Reading the interface between an antibody and a fimbrial protein

The target is a fimbrial protein from Burkholderia pseudomallei, or possibly one domain of it.

Target sequence: GATAFDISVSCDEYAGNVVTSFEHGPTANENGNLDVEDPNDGQSATGVQIQLVNGDVSPIKVGDLSTMKTVPVEASTPTPIPFFARYYATGKSGAGKVRTHVTFVIQML

Its site combines strands, loops and a short helical segment, and the binder is an antibody Fv.

Starting design: VH: QVQLQESGPGLVKPSQTLSLTCTVSAYIFSPGYTWNWIRQHPGKGLEWIGYILYRGSTNYNPSLKSRVTISRDTSKNQFSLKLSSVTAADTAVYYCARDNYWIPEDSWGQGTTLTVSS VL: DIQMTQSPSSLSASVGDRVTITCRASQNTLNHVAWYQQKPGKVPKPLIYSASTLFSGVPSRFSGSGSGTDFTLTISSLQPEDVATYFCHQDLTTPYTFGAGTKLELK

Structure prediction before any mutation:
């Protein structure tokens, strides 16, 4: 299944479109997914990646802004931007801990 | 299925203020959408005028910003356009439209013709 | 502001022809491009959103392609009912903008 999460954006004076940019970093891979951290610690899951997904269930490729949705925000008003994280199988899965991370930036458009 | 219907005077004299209303039916005025005004000059393309959001925030085309006001009346399920100091250049078909900024599902009214003539 | 430059301005084609219409944006649109069909005397009708996704009920002969700044609407086999003016549209950033339109006629 997929795990839901929001990024809430509140801007003091800005009103207009924003886009969430998930940054290409140490866990980001060539499939546009996120790798499990510490893969060789004997406790971490194998054969699985984490795929980020927009609120409309369209897939995100980390580092590729063309896969992101734009959202109009109102000044001084929290705007939740919905996302999902889901497991993406890359082969035979091995049970274990799943921990990953990604940096995001909110770009004003 | 959401339905939008424009209403307005049809004819306006130069220098007056155009006032149009879009009535939304089958669905209520709600968050998650932009509520747009768009116009089409005779024999020409489409020009986005602006939108209003559920909480009242607006965004206008800079070319029209000094003359345009978009407002809403949530109790009547309506949003409205006022365009001041009209000239013959404002003669166009005016459309209202709703767009869902997650999965665009454009719903347009039928359009209403406005003629600016002395 | 993002300008949408559409070509050709008009074209004539025969029933069954493959038709392509192009649109170039002055800046990266992040694929926030839609295509509209406007038949004579009618309101514009959406065909494509997010550059390549068909709106519900749109015949499969319509397709969209492209990314970033260059986009194409294709009709794989032209039908008589496809006589219309077609517009591209960006909704990445305000002011939202349309191409000038492509008038498609039958030969």

Numbering is sequential along each chain shown. The target offers nonpolar surface at Val71, Pro72, Ile81 and Pro82, and polar groups at Asn17 and Glu74. All structures and outcomes here are computed, and none has been tested experimentally. Each trial is compared with the parent sequence, the best design so far.

Trial 1 combines heavy-chain R55Y and N59E with light-chain Y96V. Originally, the arginine rests against target Glu74 and Thr77, the asparagine grazes Ala15 and Gly16, and the tyrosine hydrogen-bonds to Asn17. According to the prediction, the variant holds the target less well. It has no reliable pose, but valine cannot supply that hydrogen bond.

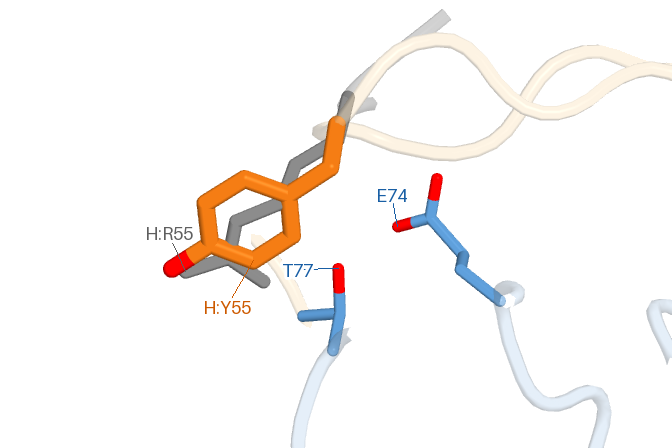
Heavy-chain R55Y is shown with target Glu74 and Thr77, with the old side chain gray, the new orange and the target blue. Here and below, any dashes link polar atoms that lie close in one sampled model; the text follows the consensus of the predictions, so the two can differ.

Trial 2 makes heavy-chain T34I and S57N and light-chain L92G. The threonine grazes target Pro72, the serine hydrogen-bonds to Glu74, and the leucine contacts Leu109 while its backbone bonds to Asn17. These changes seem to hurt predicted binding greatly. The new contacts are uncertain, although glycine may leave its loop too flexible.

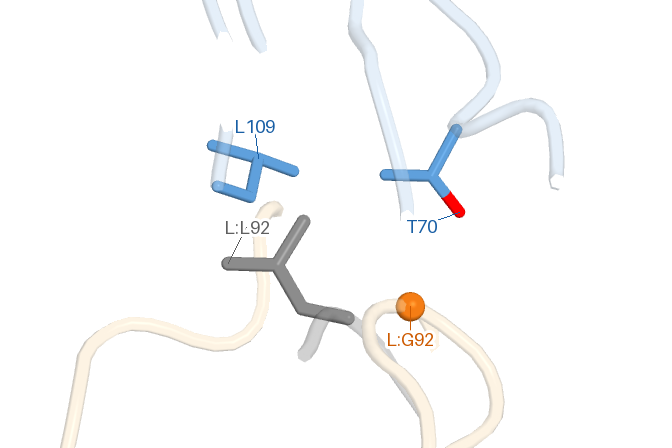
Light-chain L92G is shown with target Thr70 and Leu109.

Trial 3 introduces heavy-chain R55Y and I103L and light-chain N31M. The arginine touches target Glu74 and Thr77, the isoleucine Asp56, and the asparagine Ser66. The computed verdict is strongly unfavorable, with no dependable placement. Losing a positive charge beside target Glu74 may contribute.

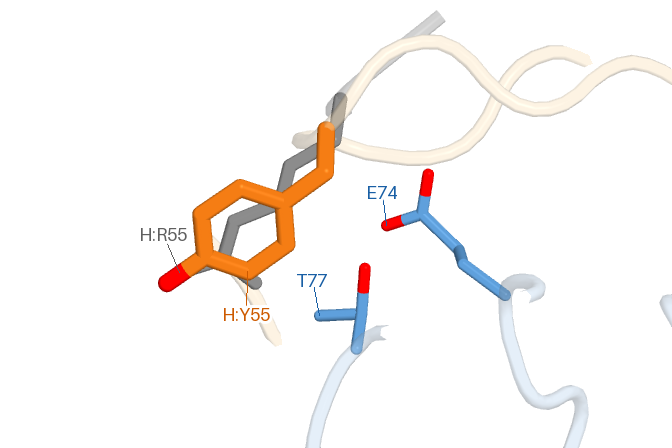
Heavy-chain R55Y is shown with target Glu74 and Thr77.

Trial 4 pairs heavy-chain R55N, replacing the same arginine, with light-chain L30V, shortening a leucine that meets target Leu65. Against the parent sequence, predicted binding is far worse. The geometry is unresolved, but every arginine replacement so far fits a preference for positive charge here, though none isolates it.

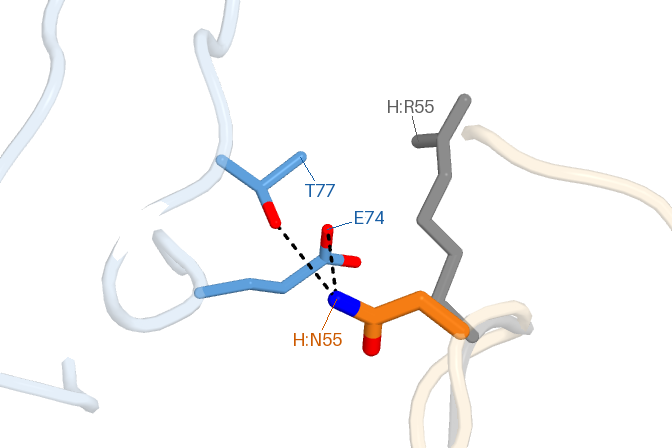
Heavy-chain R55N is shown with target Glu74 and Thr77.

Trial 5 makes heavy-chain G56V and Y101K and light-chain Y96E. The glycine skims target Glu74, the heavy-chain tyrosine covers Val71 and Pro72, and the light-chain tyrosine bonds to Asn17. With these mutations, expected binding drops sharply. No clear pose emerges; lysine plausibly suits that nonpolar patch poorly.

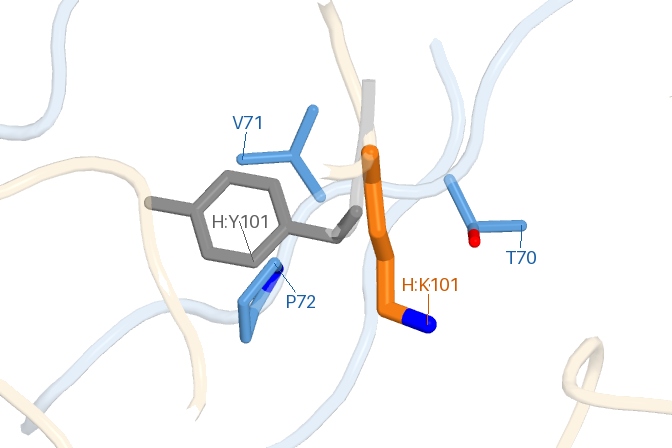
Heavy-chain Y101K is shown with target Thr70, Val71 and Pro72.

Trial 6 combines heavy-chain G56P and I103V, beside target Glu74 and Asp56 respectively, with light-chain D91E, whose aspartate grazes target Asn17 and Thr70. The prediction is a weaker hold on the target. Contacts cannot be assigned, but proline may distort a turn that glycine accommodates.

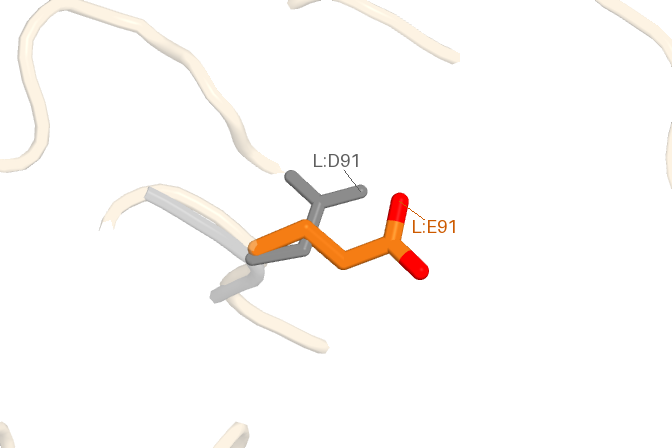
Light-chain D91E is shown, with no target residue near enough to draw.

Trial 7 makes heavy-chain S57N and light-chain D91H and T93V. The serine bonds to target Glu74, the aspartate skims Asn17 and Thr70, and the threonine touches Leu109. The changes appear very harmful to modelled binding, and the pose is uncertain. Asparagine may be too long to reproduce serine's hydrogen bonding.

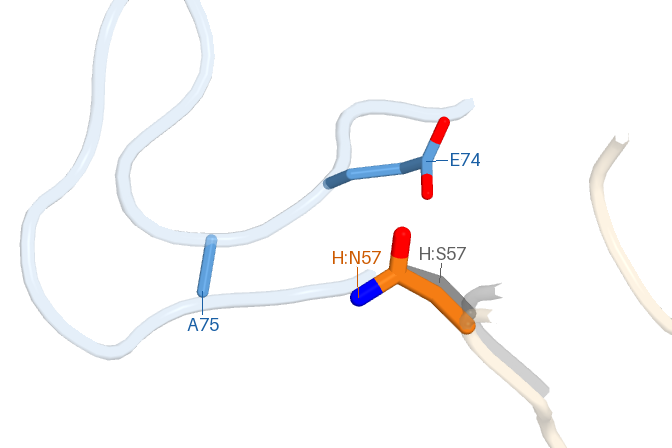
Heavy-chain S57N, laid onto the parent's pose, is shown with target Glu74 and Ala75.

Trial 8 pairs heavy-chain W102L with light-chain H32F. The tryptophan spans target Lys69, Val71, Ile81 and Pro82; the histidine touches Lys69 and Thr70 and bonds to the Met68 backbone. The predicted verdict is heavily unfavorable. No pose is trustworthy, but leucine probably covers too little surface, and phenylalanine's ring cannot form that bond.

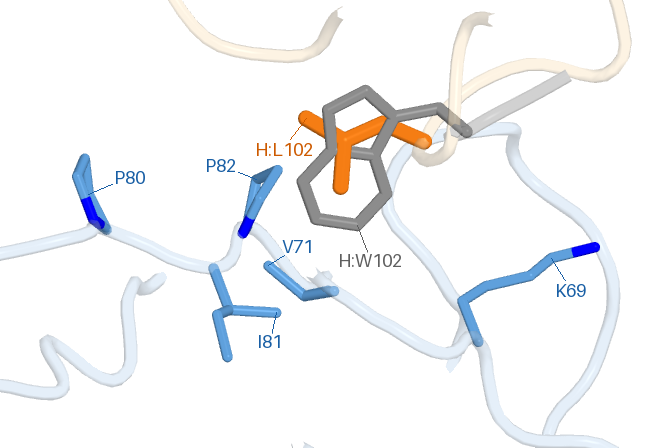
Heavy-chain W102L is shown with target Lys69, Val71, Ile81 and Pro82.

Trial 9 introduces heavy-chain Y101H and light-chain D91N and L92P. The tyrosine covers target Val71 and Pro72, the aspartate skims Asn17 and Thr70, and the leucine meets Asn17 and Leu109. Relative to the parent sequence, predicted binding is better, and these become the first mutations carried forward.

Histidine retains the tyrosine's contacts, while asparagine makes no steady one. Proline keeps the backbone bond to target Asn17 and lies against Asn17, Thr70 and Leu109, perhaps stiffening the loop in a useful shape. Hydrogen bonding to target Glu74 shifts from heavy-chain Ser57 to the backbone of heavy-chain Tyr54. No single mutation can be credited.

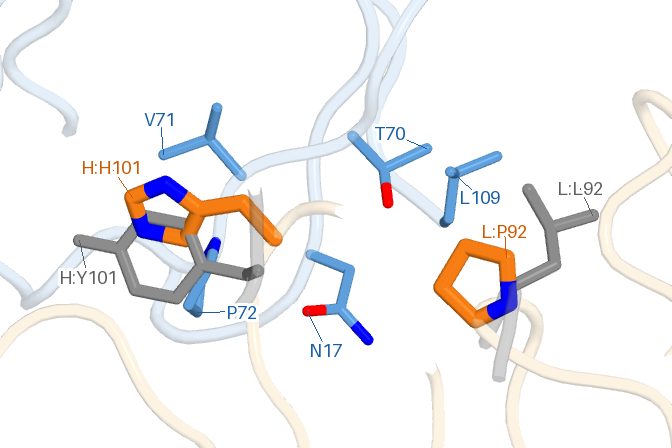
Light-chain L92P and heavy-chain Y101H are shown with target Asn17, Thr70, Val71, Pro72 and Leu109.

Trial 10 makes heavy-chain Y54K and H101Y. The tyrosine's backbone bonds to target Glu74, and the histidine contacts Val71 and Pro72. When both are replaced, computed binding falls steeply. Without a settled pose, the loss could reflect either mutation.

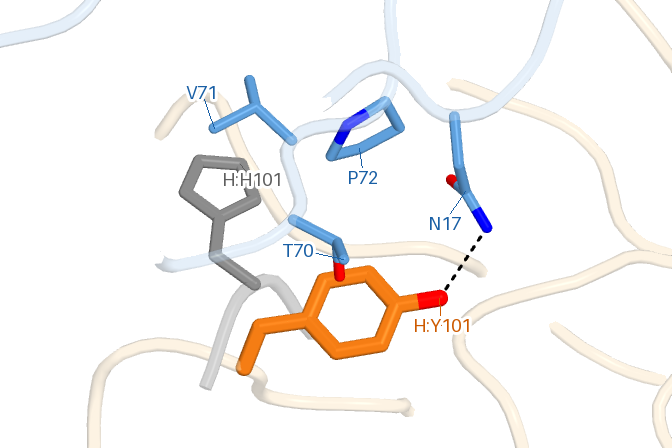
Heavy-chain H101Y is shown with target Asn17, Thr70, Val71 and Pro72.

Trial 11 pairs heavy-chain G32N and Y51F. The glycine only brushes target Pro72, and the tyrosine brushes Gly16 and Asn17. According to the prediction, the binder now holds the target better, so both mutations are kept. Phenylalanine settles against target Gly16 and Asn17, while asparagine stays marginal. Heavy-chain Thr34 and Leu53 gain contact with target Pro72. Removing the hydroxyl may permit a closer fit.

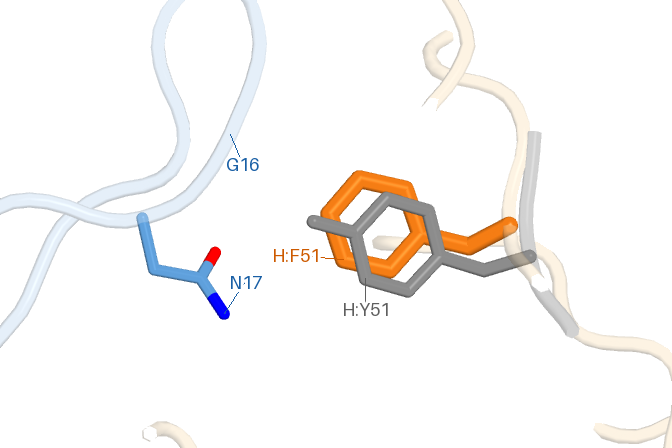
Heavy-chain Y51F is shown with target Gly16 and Asn17.

Trial 12 makes heavy-chain N32R and S57Y. The asparagine grazes target Pro72, and in this parent the serine again bonds to Glu74, as well as to the Ala75 backbone. The pair seems to hurt predicted binding badly. Placement is uncertain, but tyrosine may crowd a space suited to serine.

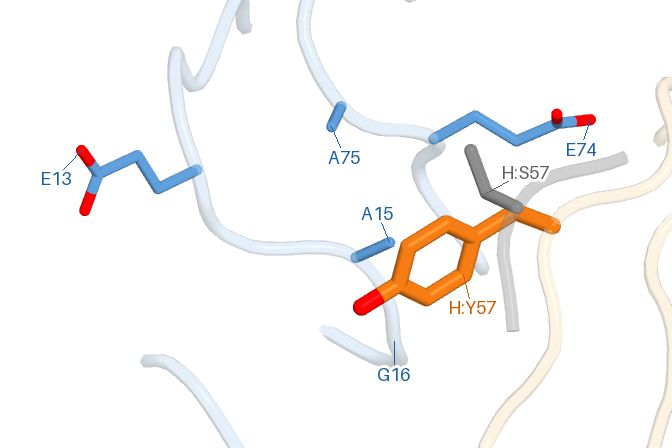
Heavy-chain S57Y is shown with target Ala15, Glu74 and Ala75.

Trial 13 combines heavy-chain F51Y, H101P and E105Q. The phenylalanine contacts target Gly16 and Asn17, the histidine now bonds to Asn17 and Thr70 and touches Pro72, and the glutamate has no steady partner. The computed verdict is strongly unfavorable. Tyrosine bonds to target Asn17 and glutamine remains unengaged, but proline merely skims Thr70, suggesting that histidine's contacts are missed.

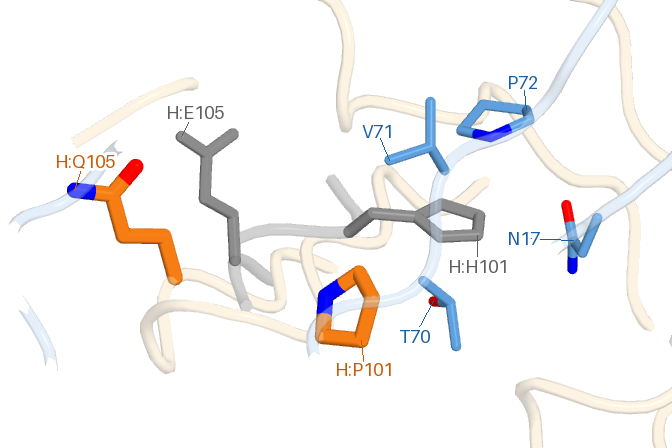
Heavy-chain H101P and E105Q are shown with target Asn17, Thr70, Val71 and Pro72.

Trial 14 pairs heavy-chain H101Y, replacing the same histidine, with light-chain T94V, whose threonine bonds to the backbone of target Leu109. Compared with the parent sequence, modelled binding is far worse. Tyrosine leans on target Thr70 and Val71, and valine hardly reaches Leu109. The hydrogen bonds lost at both positions are a likely cause.

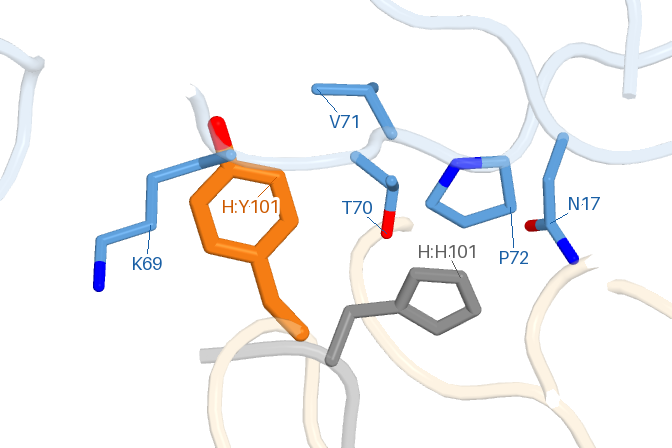
Heavy-chain H101Y is shown with target Asn17, Thr70, Val71 and Pro72.

Trial 15 makes light-chain P92E and T94W. The proline contacts target Asn17 and Thr70, and the threonine bonds to Leu109. With these substitutions, expected binding goes down sharply. The arrangement is unresolved; a looser loop or tryptophan's bulk could be responsible.

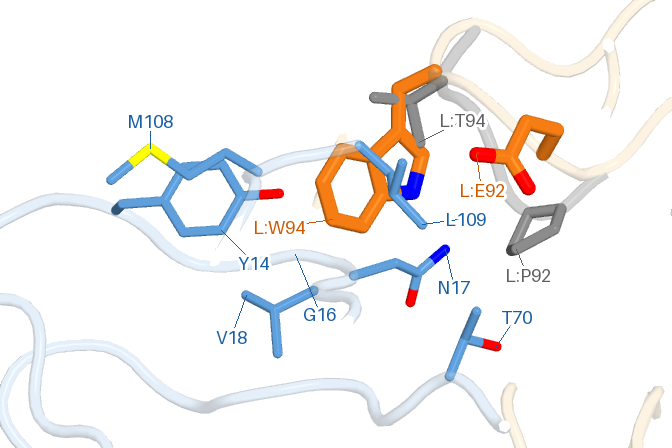
Light-chain P92E and T94W, laid onto the parent's pose, are shown with target Asn17, Thr70 and Leu109.

Trial 16 introduces heavy-chain P31I, N32G and Y33I. All three old residues graze target Pro72, and the proline also grazes Val71. The prediction is a better hold, and this variant becomes the parent sequence. Heavy-chain Ile31 reaches target Val71 and Pro82, while the other two remain peripheral. Heavy-chain Trp102 gains contact with target Ile81 and a backbone bond to Lys69. Broader nonpolar coverage may outweigh the contacts that heavy-chain Phe51 and His101 lose around target Asn17.

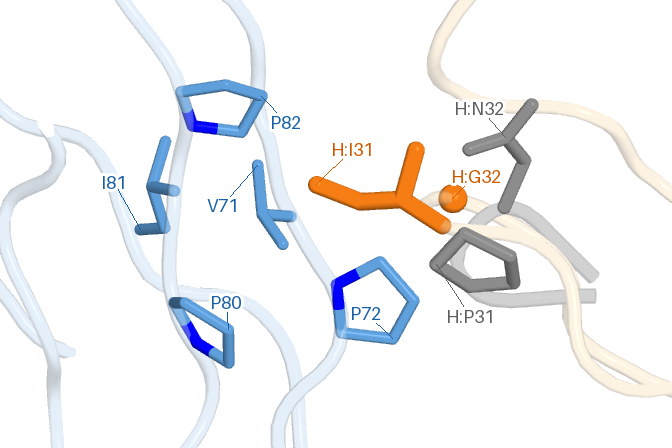
Heavy-chain P31I and N32G are shown with target Val71, Pro72, Ile81 and Pro82.

Trial 17 pairs heavy-chain I33R and G56M, at positions that skim target Pro72 and Glu74 respectively. The changes seem to damage predicted binding severely. Both new residues remain marginal, so their contacts do not explain this. An indirect shift might, since heavy-chain Ile31, Leu53 and His101 lose contacts along target Val71 to Val73.

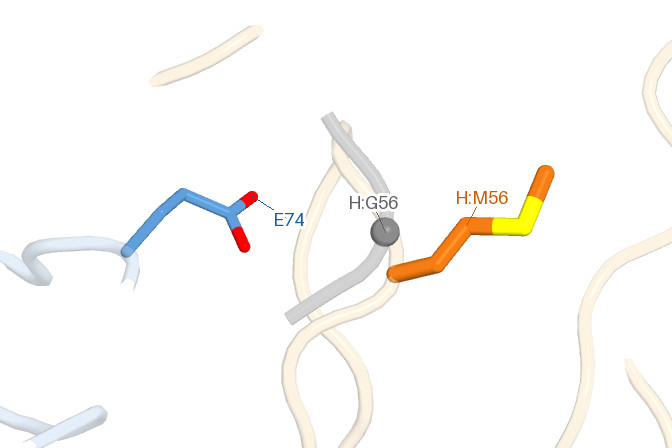
Heavy-chain G56M is shown with target Glu74.

Trial 18 combines heavy-chain G32F and W102A with light-chain P92I. The glycine grazes target Pro72, the tryptophan covers Gly55, Asp56, Lys69, Val71, Ile81 and Pro82, and the proline's backbone bonds to Asn17. The predicted verdict is strongly unfavorable. Phenylalanine reaches target Val71 and isoleucine adds Thr70 and Leu109, but alanine retains only the backbone bond to Lys69. The additions probably cannot replace tryptophan's broad ring.

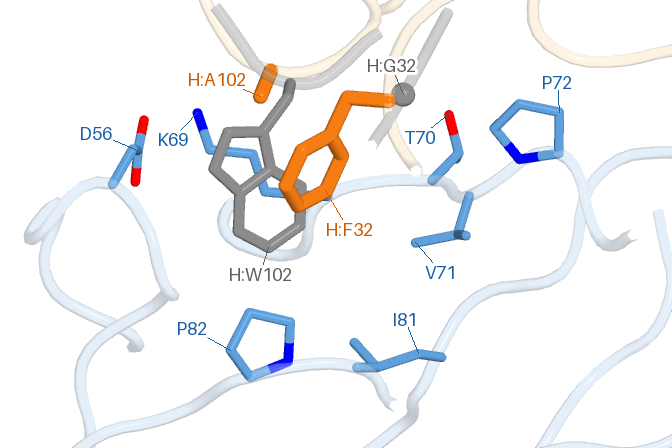
Heavy-chain W102A and G32F are shown with target Asp56, Lys69, Val71, Ile81 and Pro82.

The best design comes from trial 16 and is predicted to bind far better than the start. It carries heavy-chain P31I, Y33I, Y51F and Y101H and light-chain D91N and L92P, and its interface is confidently modelled.

Final design: VH: QVQLQESGPGLVKPSQTLSLTCTVSAYIFSIGITWNWIRQHPGKGLEWIGFILYRGSTNYNPSLKSRVTISRDTSKNQFSLKLSSVTAADTAVYYCARDNHWIPEDSWGQGTTLTVSS VL: DIQMTQSPSSLSASVGDRVTITCRASQNTLNHVAWYQQKPGKVPKPLIYSASTLFSGVPSRFSGSGSGTDFTLTISSLQPEDVATYFCHQNPTTPYTFGAGTKLELK

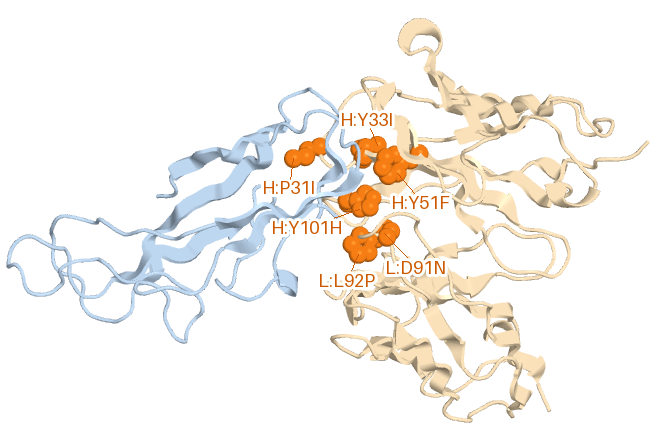
The final complex is shown with the target pale blue, the binder pale orange and side chains that differ from the start as orange spheres.

The predictions favor broad nonpolar coverage around target Val71 and Pro82, supplied by heavy-chain Trp102 and Ile31, with heavy-chain Leu53 and the compact ring of His101 against target Pro72. Beside target Glu74, they favor small, polar heavy-chain Ser57 and positively charged Arg55. Light-chain Pro92 and Tyr96 hydrogen-bond to target Asn17, through backbone and side chain respectively, and light-chain His32 bonds to the target's Met68 backbone.

Because every trial combines mutations, these individual preferences remain inferences. The predictions argue against shrinking heavy-chain Trp102, enlarging heavy-chain Gly56 or Ser57, and removing the hydrogen-bonding groups of light-chain His32, Thr94 or Tyr96.